# Refining a minibinder against an archaeal Lrp/AsnC regulator

The surface this binder covers is a set of β-strands and adjoining loops, with hydrophobic side chains set among polar ones. It belongs to an archaeal transcriptional regulator of the Lrp/AsnC family, and the binder is a helical protein of 80 residues.

Target sequence: MITAYFLCKARQGKLKIAANSLREHEELEDVNETLGNYDIICKGVFEDMDDLKTFIQNKLQITDGIKDTETLMVIG

Starting binder: SLEDAAMKLASMFGPEASIAAELILRRRAGKPYESPEEARELARRSKAFLEGEGREEFERYFSPEEREAVLRALEEIINS

Computed backbone of the complex, before any changes:
């Protein structure tokens, strides 16, 4: 099992849309709107690297209201 | 866990708590800021917030173990 955290920037005016859209993804256990360098921090758990990469490409990066993402995969 | 504590920080009110969460998660992922000096400065700000303006909320909602882990992680960044 792989745990990853996603740092997301929302499109201007789309923060609530982005956060709500992210909460619809079953893979994401925790979605927090933030005030730091990113607009949203969320957590997901995946079976392996292929599962994680598929989620990023097919769900995360095309989520409505999301402008940019960075993936933090826990190592250790 | 430290990561669970970081997510709790991300849910707190205030940008310094959110910055602390990001710094901790980045360190755990081995993907620090490009600028080590920026990371150290942000860690100093975040620690100062948790020990000052945010202290009551930090003490109220975080166990002694969680607080120690968070502060130690920030100190390690400051001293890196």
């Amino acid at each position: 099992m792989i745990t990853a955290y996603f740092l997301c920037k929302a499109r201007q005016g789309k923060l609530k849309i982005a956060a709500n859209s992210l909460r619809e993804h079953e893979e994401l256990e925790d979605v927090n709107e933030t005030l730091g360098n990113y607009d949203i921090i969320c957590k997901g758990v995946f079976e392996d690297m292929d599962d994680l990469k598929t989620f990023i490409q097919n769900k995360l990066q095309i989520t409505d209201g999301i402008k940019d993402t960075e993936t933090l995969m826990v190592i250790g | 866990s430290l990561e669970d504590a970081a997510m709790k920080l991300a849910s707190m009110f205030g940008p310094e708590a959110s910055i602390a969460a990001e710094l901790i998660l980045r360190r755990r992922a081995g993907k620090p800021y490009e600028s080590p000096e920026e990371a150290r400065e942000l860690a100093r700000r975040s620690k100062a917030f948790l020990e000052g303006e945010g202290r009551e909320e930090f003490e109220r909602y975080f166990s002694p173990e969680e607080r120690e882990a968070v502060l130690r992680a920030l100190e390690e960044i400051i001293n890196s």

All structures and changes in binding here are predicted, not measured. Each round is compared with the reference, the best design up to that point. Replacements are always in the binder.

## Round 1: tyrosine in place of Arg26, leucine in place of Tyr33

Arg26, in the second helix, hydrogen-bonds to the target's Tyr38, forms a salt bridge with Glu70 and touches Leu72. Tyr33, in a loop, hydrogen-bonds to the target's Asn37. Swapping in tyrosine and leucine is predicted to make a stronger binder, and this becomes the reference.

Tyr26 keeps the bond to Tyr38 and lies against the target's Leu7, Glu70 and Leu72, while Leu33 makes no lasting contact. The binder's Glu3 also gains target Val74, and its Ala10 gains Asn32 and Ile41. A ring with a polar tip plausibly suits this mixed patch, though neither replacement is tested alone.

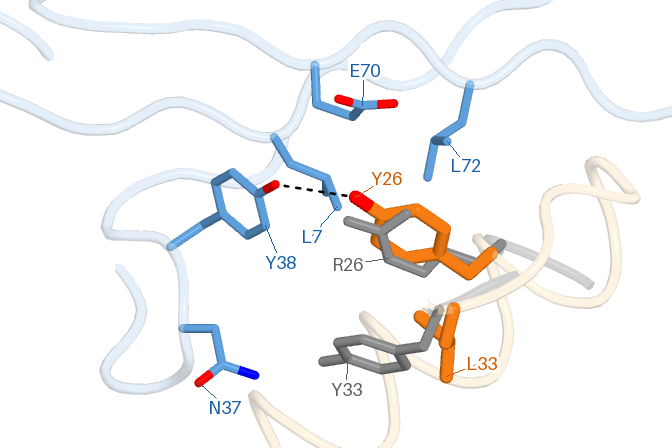
Tyrosine in place of Arg26 and leucine in place of Tyr33, with old side chains gray, new ones orange and target Leu7, Asn37, Tyr38, Glu70 and Leu72 blue. Here and below, any dashes link polar atoms that lie close in one sampled model; the discussion ignores those that don't recur across predictions.

## Round 2: aspartate in place of Glu3, leucine in place of Pro15

Glu3, in the first helix, rests on the target's Tyr5 and Val74. Pro15, at the start of the second, rests on Leu35. Once both are replaced, the modelled interaction is badly undermined.

The binder docks differently, with Asp3 free of the target and Leu15 against target Ile17. Aspartate may be too short, or leucine may fit poorly where proline sat.

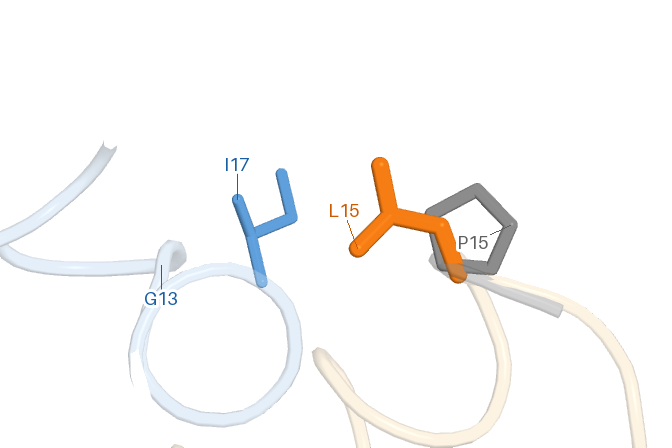
Leucine in place of Pro15, with target Gly13 and Ile17 and the old binder overlaid on the new pose.

## Round 3: tyrosine in place of Ser11, phenylalanine in place of Ala29

Ser11 only grazes the target's Asn32, while Ala29 sits against Leu72. My read on the two rings is a large predicted loss in affinity.

In a changed pose, Tyr11 has no steady partner and Phe29 meets target Leu35 and Gly36. One or both rings may be too big for the original arrangement.

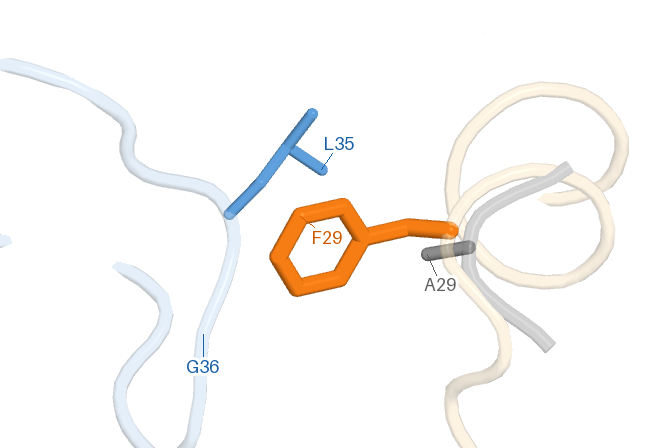
Phenylalanine in place of Ala29, with target Leu35 and Gly36 and the old binder overlaid on the new pose.

## Round 4: tyrosine in place of Pro15, valine in place of Ser18

Both residues touch the target's Leu35. Ser18 also touches Thr34 and hydrogen-bonds to the Leu35 backbone. Swapping in this pair is expected to leave a far weaker binder.

No reliable pose emerges. Valine lacks serine's hydroxyl and tyrosine may crowd the target's loop, but their effects cannot be separated.

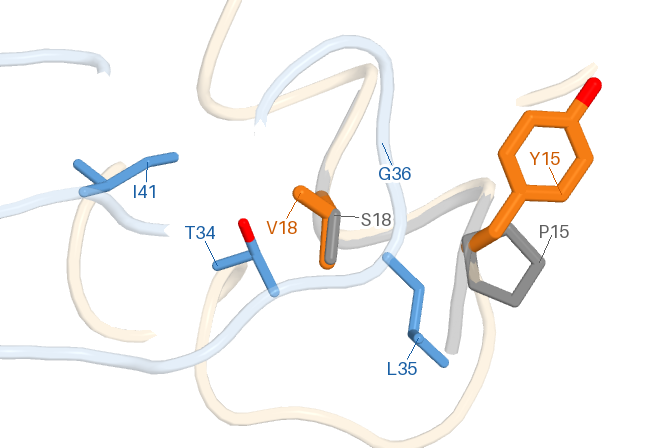
Tyrosine in place of Pro15 and valine in place of Ser18, overlaid on the earlier pose by target Thr34, Leu35, Gly36 and Ile41.

## Round 5: alanine in place of Arg28

Arg28 leans on the target's Val74, and its backbone hydrogen-bonds to that of Ile75. Once alanine is in, the computed interaction is severely weakened.

The binder's placement becomes uncertain. Alanine retains the backbone groups, so lost side-chain bulk against Val74 is the likelier cause.

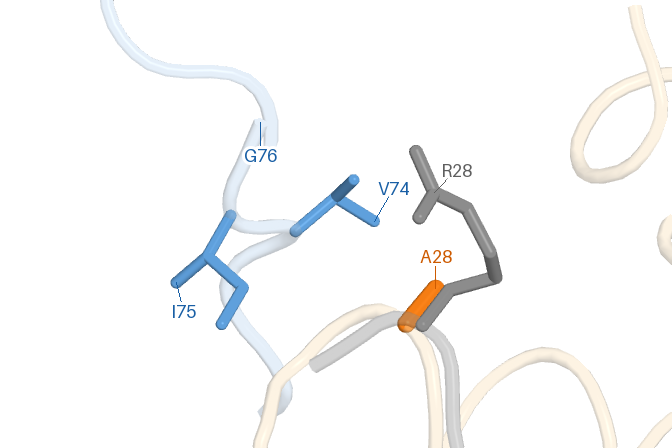
Alanine in place of Arg28, overlaid on the earlier pose by target Val74, Ile75 and Gly76.

## Round 6: isoleucine in place of Met7, lysine in place of Ser18

Met7 reaches across the target's Tyr5, Asp30, Ile41 and Cys42, while Ser18 holds the Leu35 backbone. My read here is a steep drop in predicted affinity.

The model finds no convincing complex. Branched isoleucine may lack methionine's flexible reach, and lysine may overfill serine's space.

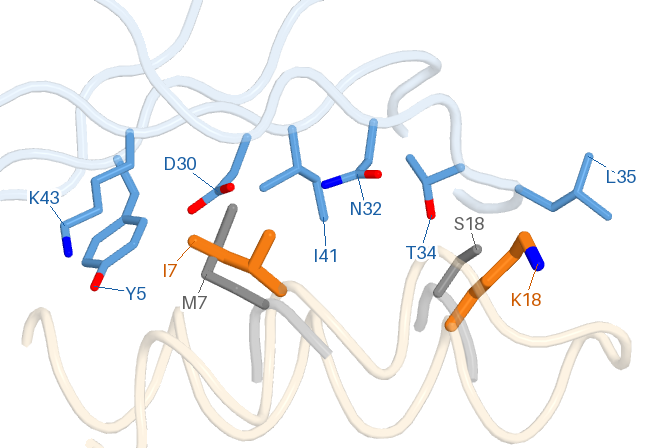
Isoleucine in place of Met7 and lysine in place of Ser18, with target Tyr5, Asp30, Leu35 and Ile41 among the residues shown.

## Round 7: glutamine in place of Glu3

Glu3 lies against the target's Tyr5 and Val74. Swapping in glutamine is predicted to leave a much weaker binder.

The pose changes and Gln3 keeps no steady contact. The two side chains are nearly the same size, which suggests that the carboxylate matters.

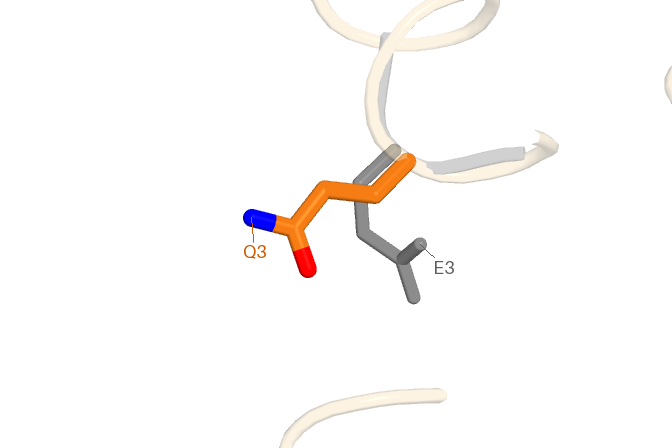
Glutamine in place of Glu3, with the old binder overlaid on the new pose and no target residue near enough to draw.

## Round 8: phenylalanine in place of Pro15

Pro15 sits on the target's Leu35. Once phenylalanine takes over, the modelled interaction is sharply undermined.

The binder relocates, bringing Phe15 against target Lys16 and Ile17. As may have happened with leucine and tyrosine, a bulky hydrophobic group could fit poorly beside Leu35 or favor another patch.

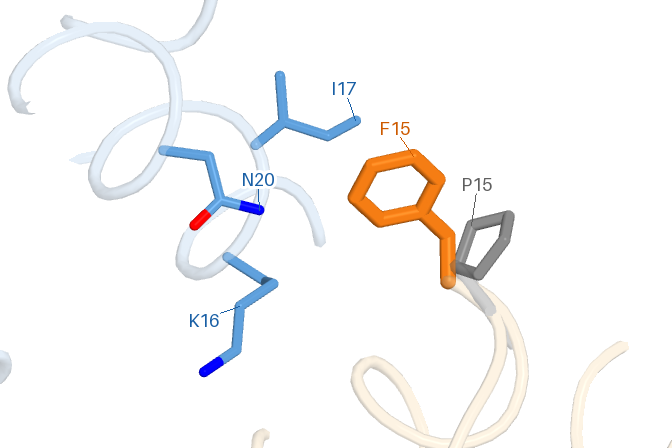
Phenylalanine in place of Pro15, with target Lys16, Ile17 and Asn20 and the old binder overlaid on the new pose.

## Round 9: methionine in place of Glu22

Glu22, in the second helix, touches the target's Leu7 and the loop from Gly36 to Tyr38. It hydrogen-bonds to the Asn37 side chain and the backbones of Asn37 and Tyr38. My read on methionine is a major loss in computed affinity.

No dependable pose remains. Methionine offers similar length but cannot reproduce the carboxylate's hydrogen bonds, which probably anchor the binder to this loop.

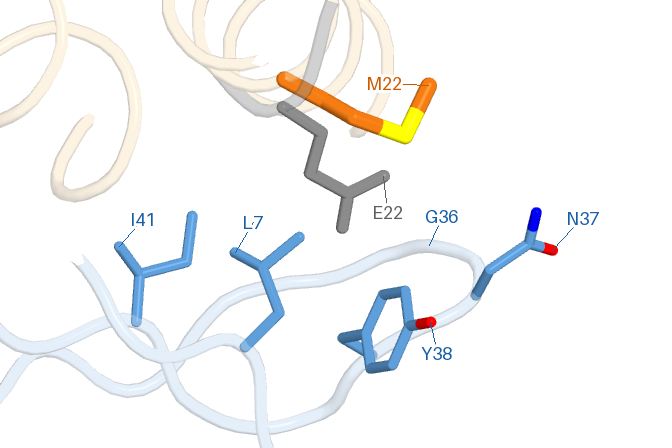
Methionine in place of Glu22, with target Leu7, Gly36, Asn37, Tyr38 and Ile41.

## Round 10: alanine in place of Gly14

Gly14, in the turn between the first two helices, brushes the target's Leu35. Swapping in alanine is predicted to leave a far weaker binder.

The binder sits differently, with Ala14 making no steady contact. The contacts do not explain so large an effect.

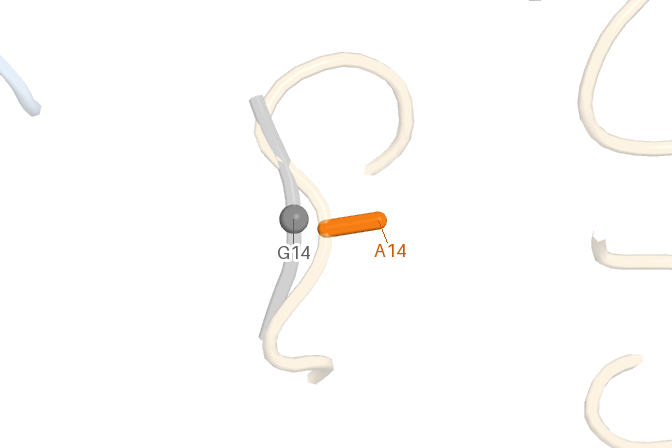
Alanine in place of Gly14, with the old binder overlaid on the new pose and no target residue within drawing range.

## Round 11: proline in place of Phe13, isoleucine in place of Arg28

Phe13, in the same turn, only skims the target's Glu33. Arg28 contacts Val74 and the Ile75 backbone. Once both replacements are made, the predicted interaction is strengthened, and this becomes the reference.

Pro13 has no lasting target contact, and Ile28 keeps Val74 without the backbone bond. The binder's Glu3 gains a hydrogen bond to target Tyr5, while its Ser18 loses Thr34. Isoleucine may supply the bulk that alanine lacked and proline may stiffen the turn, but neither can be credited alone.

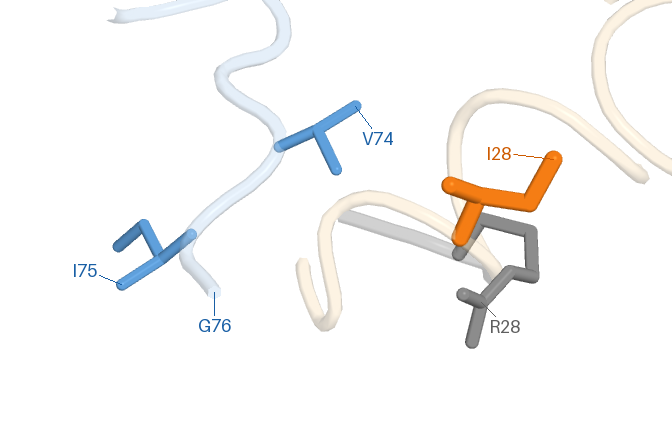
Isoleucine in place of Arg28, with target Val74, Ile75 and Gly76.

## Round 12: isoleucine in place of Glu3

Glu3 now hydrogen-bonds to the target's Tyr5, besides touching it and Val74. My read on isoleucine is a large fall in expected affinity.

Ile3 touches the same residues but cannot make the bond, and the binder's Tyr26 loses target Glu70. Together with the aspartate and glutamine variants, this suggests a need for both glutamate's carboxylate and its length.

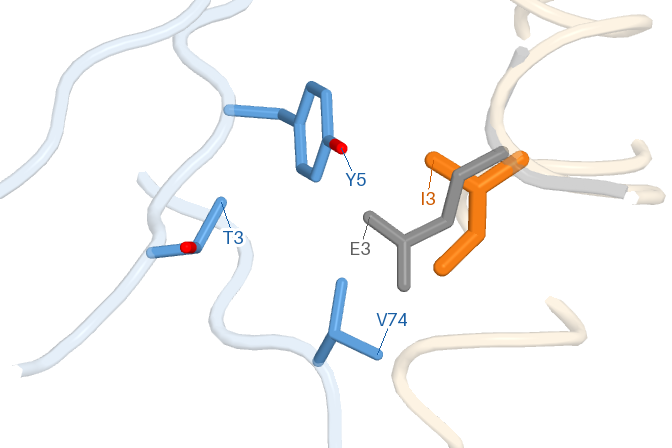
Isoleucine in place of Glu3, with target Thr3, Tyr5 and Val74.

## Round 13: lysine in place of Pro15

Pro15 still rests on the target's Leu35. Swapping in lysine is predicted to leave an about equally good binder, so the reference stays.

Lys15 keeps that contact, perhaps through its slender carbon chain, with the charge free to face water. The earlier replacements here were made in a different reference, so the comparison is imperfect.

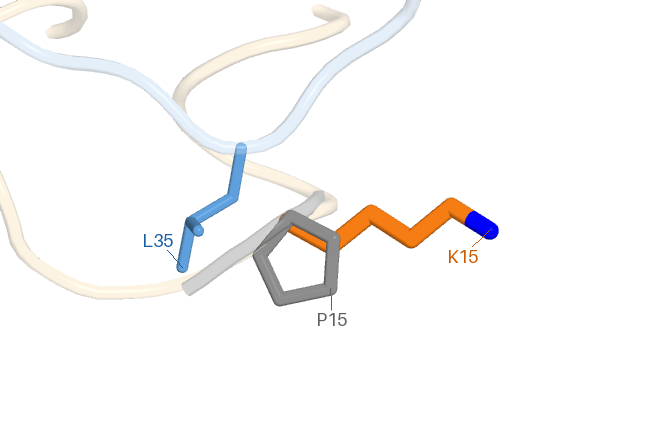
Lysine in place of Pro15, with target Leu35.

## Round 14: aspartate in place of Leu25, histidine in place of Tyr26

Leu25 covers the target's Tyr5. Tyr26 touches Leu7, Glu70 and Leu72 and hydrogen-bonds to Tyr38. Once both are replaced, the computed interaction is greatly weakened.

The pose can no longer be trusted. Burying aspartate against an aromatic ring is probably costly, and histidine may fall short of tyrosine's reach.

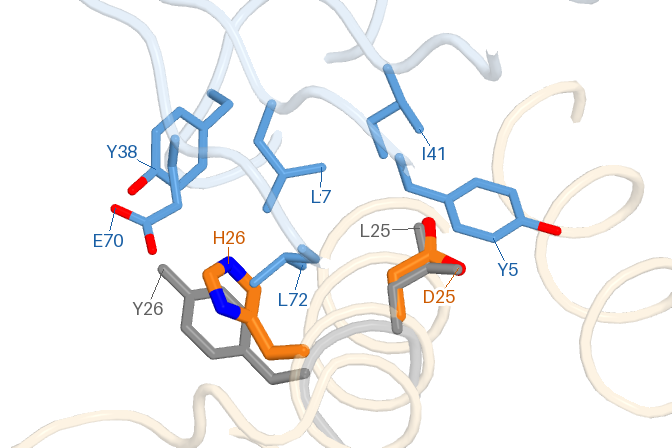
Aspartate in place of Leu25 and histidine in place of Tyr26, overlaid on the earlier pose by target Tyr5, Leu7, Tyr38, Glu70 and Leu72.

## Round 15: alanine in place of Gly14

Gly14 still grazes the target's Leu35, in a binder that now carries Pro13 and Ile28. My read on alanine this time is a probable gain in predicted affinity, and it becomes the reference.

Ala14 also just grazes Leu35, but the binder's Ile19 gains target Gly36 and its Lys31 gains Glu70. The contrast with round 10 suggests that context matters: next to proline, alanine may settle the turn into a more favorable shape.

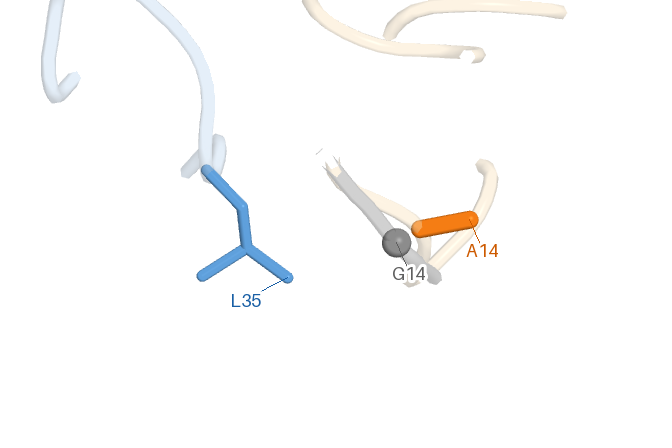
Alanine in place of Gly14, with target Leu35.

## Round 16: tryptophan in place of Ala10

Ala10 fits against the target's Asn32 and Ile41. Swapping in tryptophan is expected to leave a much weaker binder.

Trp10 touches target Thr34 and Ile41, but the pose shifts. The binder's Glu3 loses its bond to Tyr5, and its Met7 loses Ile41 and Cys42. The large ring probably pries the first helix away.

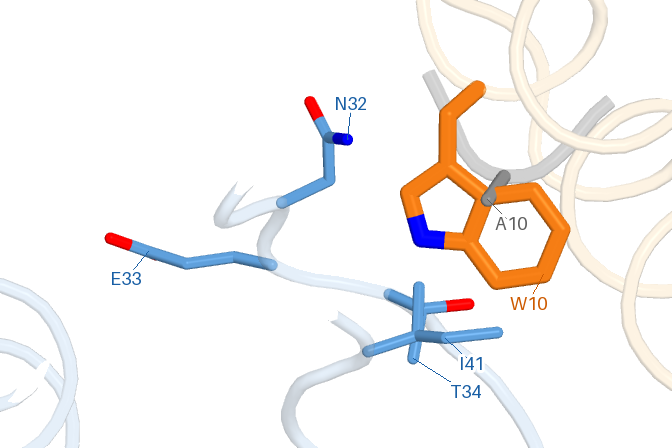
Tryptophan in place of Ala10, with target Asn32, Glu33, Thr34 and Ile41.

## Round 17: leucine in place of Ile28, lysine in place of Arg60

Ile28 touches the target's Val74, while Arg60, in the fourth helix, has no steady target contact. Once both are replaced, the modelled interaction is essentially preserved, and the reference stays.

Leu28 keeps Val74 and Lys60 remains off the interface, as might be expected of such conservative changes.

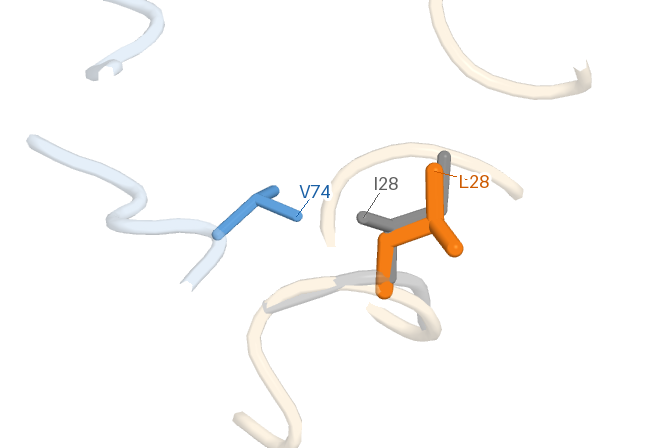
Leucine in place of Ile28, with target Val74.

## The resulting design

The best design comes from round 15 and carries Pro13, Ala14, Tyr26, Ile28 and Leu33. It is predicted to bind far better than the starting binder, with a confidently modelled interface.

Final binder: SLEDAAMKLASMPAPEASIAAELILYRIAGKPLESPEEARELARRSKAFLEGEGREEFERYFSPEEREAVLRALEEIINS

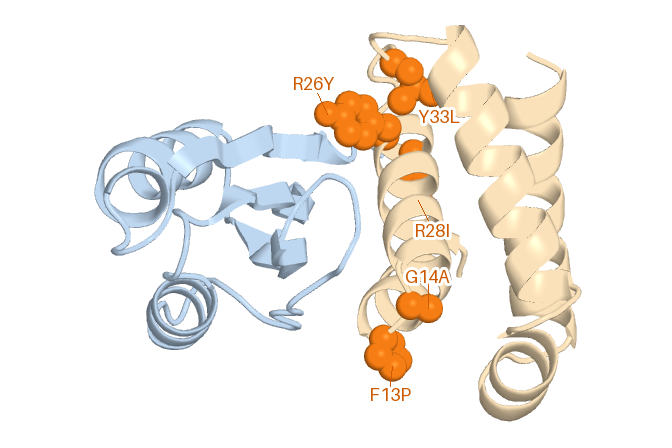
The whole final complex, with the target pale blue, the binder pale orange and the changed side chains as orange spheres.

## What this target wants

The predictions favor polar anchors set among closely fitted hydrophobic contacts. The clearest anchors are the binder's Glu22, on the target's Asn37 and Tyr38, and its Glu3, on Tyr5. Ser18 bonds to the target's Leu35 backbone and looks worth keeping, though it is only ever replaced as part of a pair.

Across the target's strands, the models favor keeping the binder's Met7, Leu25 and Tyr26, again on evidence from paired changes. Position 28 appears to need a side chain as substantial as isoleucine or leucine against target Val74. Position 10, and possibly 29, should stay small. Position 15 accepts proline or lysine, and alanine at 14 helps only in the design carrying Pro13 and Ile28.

The predictions argue against removing the anchoring carboxylates, trimming position 28 to alanine, or putting large rings where alanine or proline already meets the target.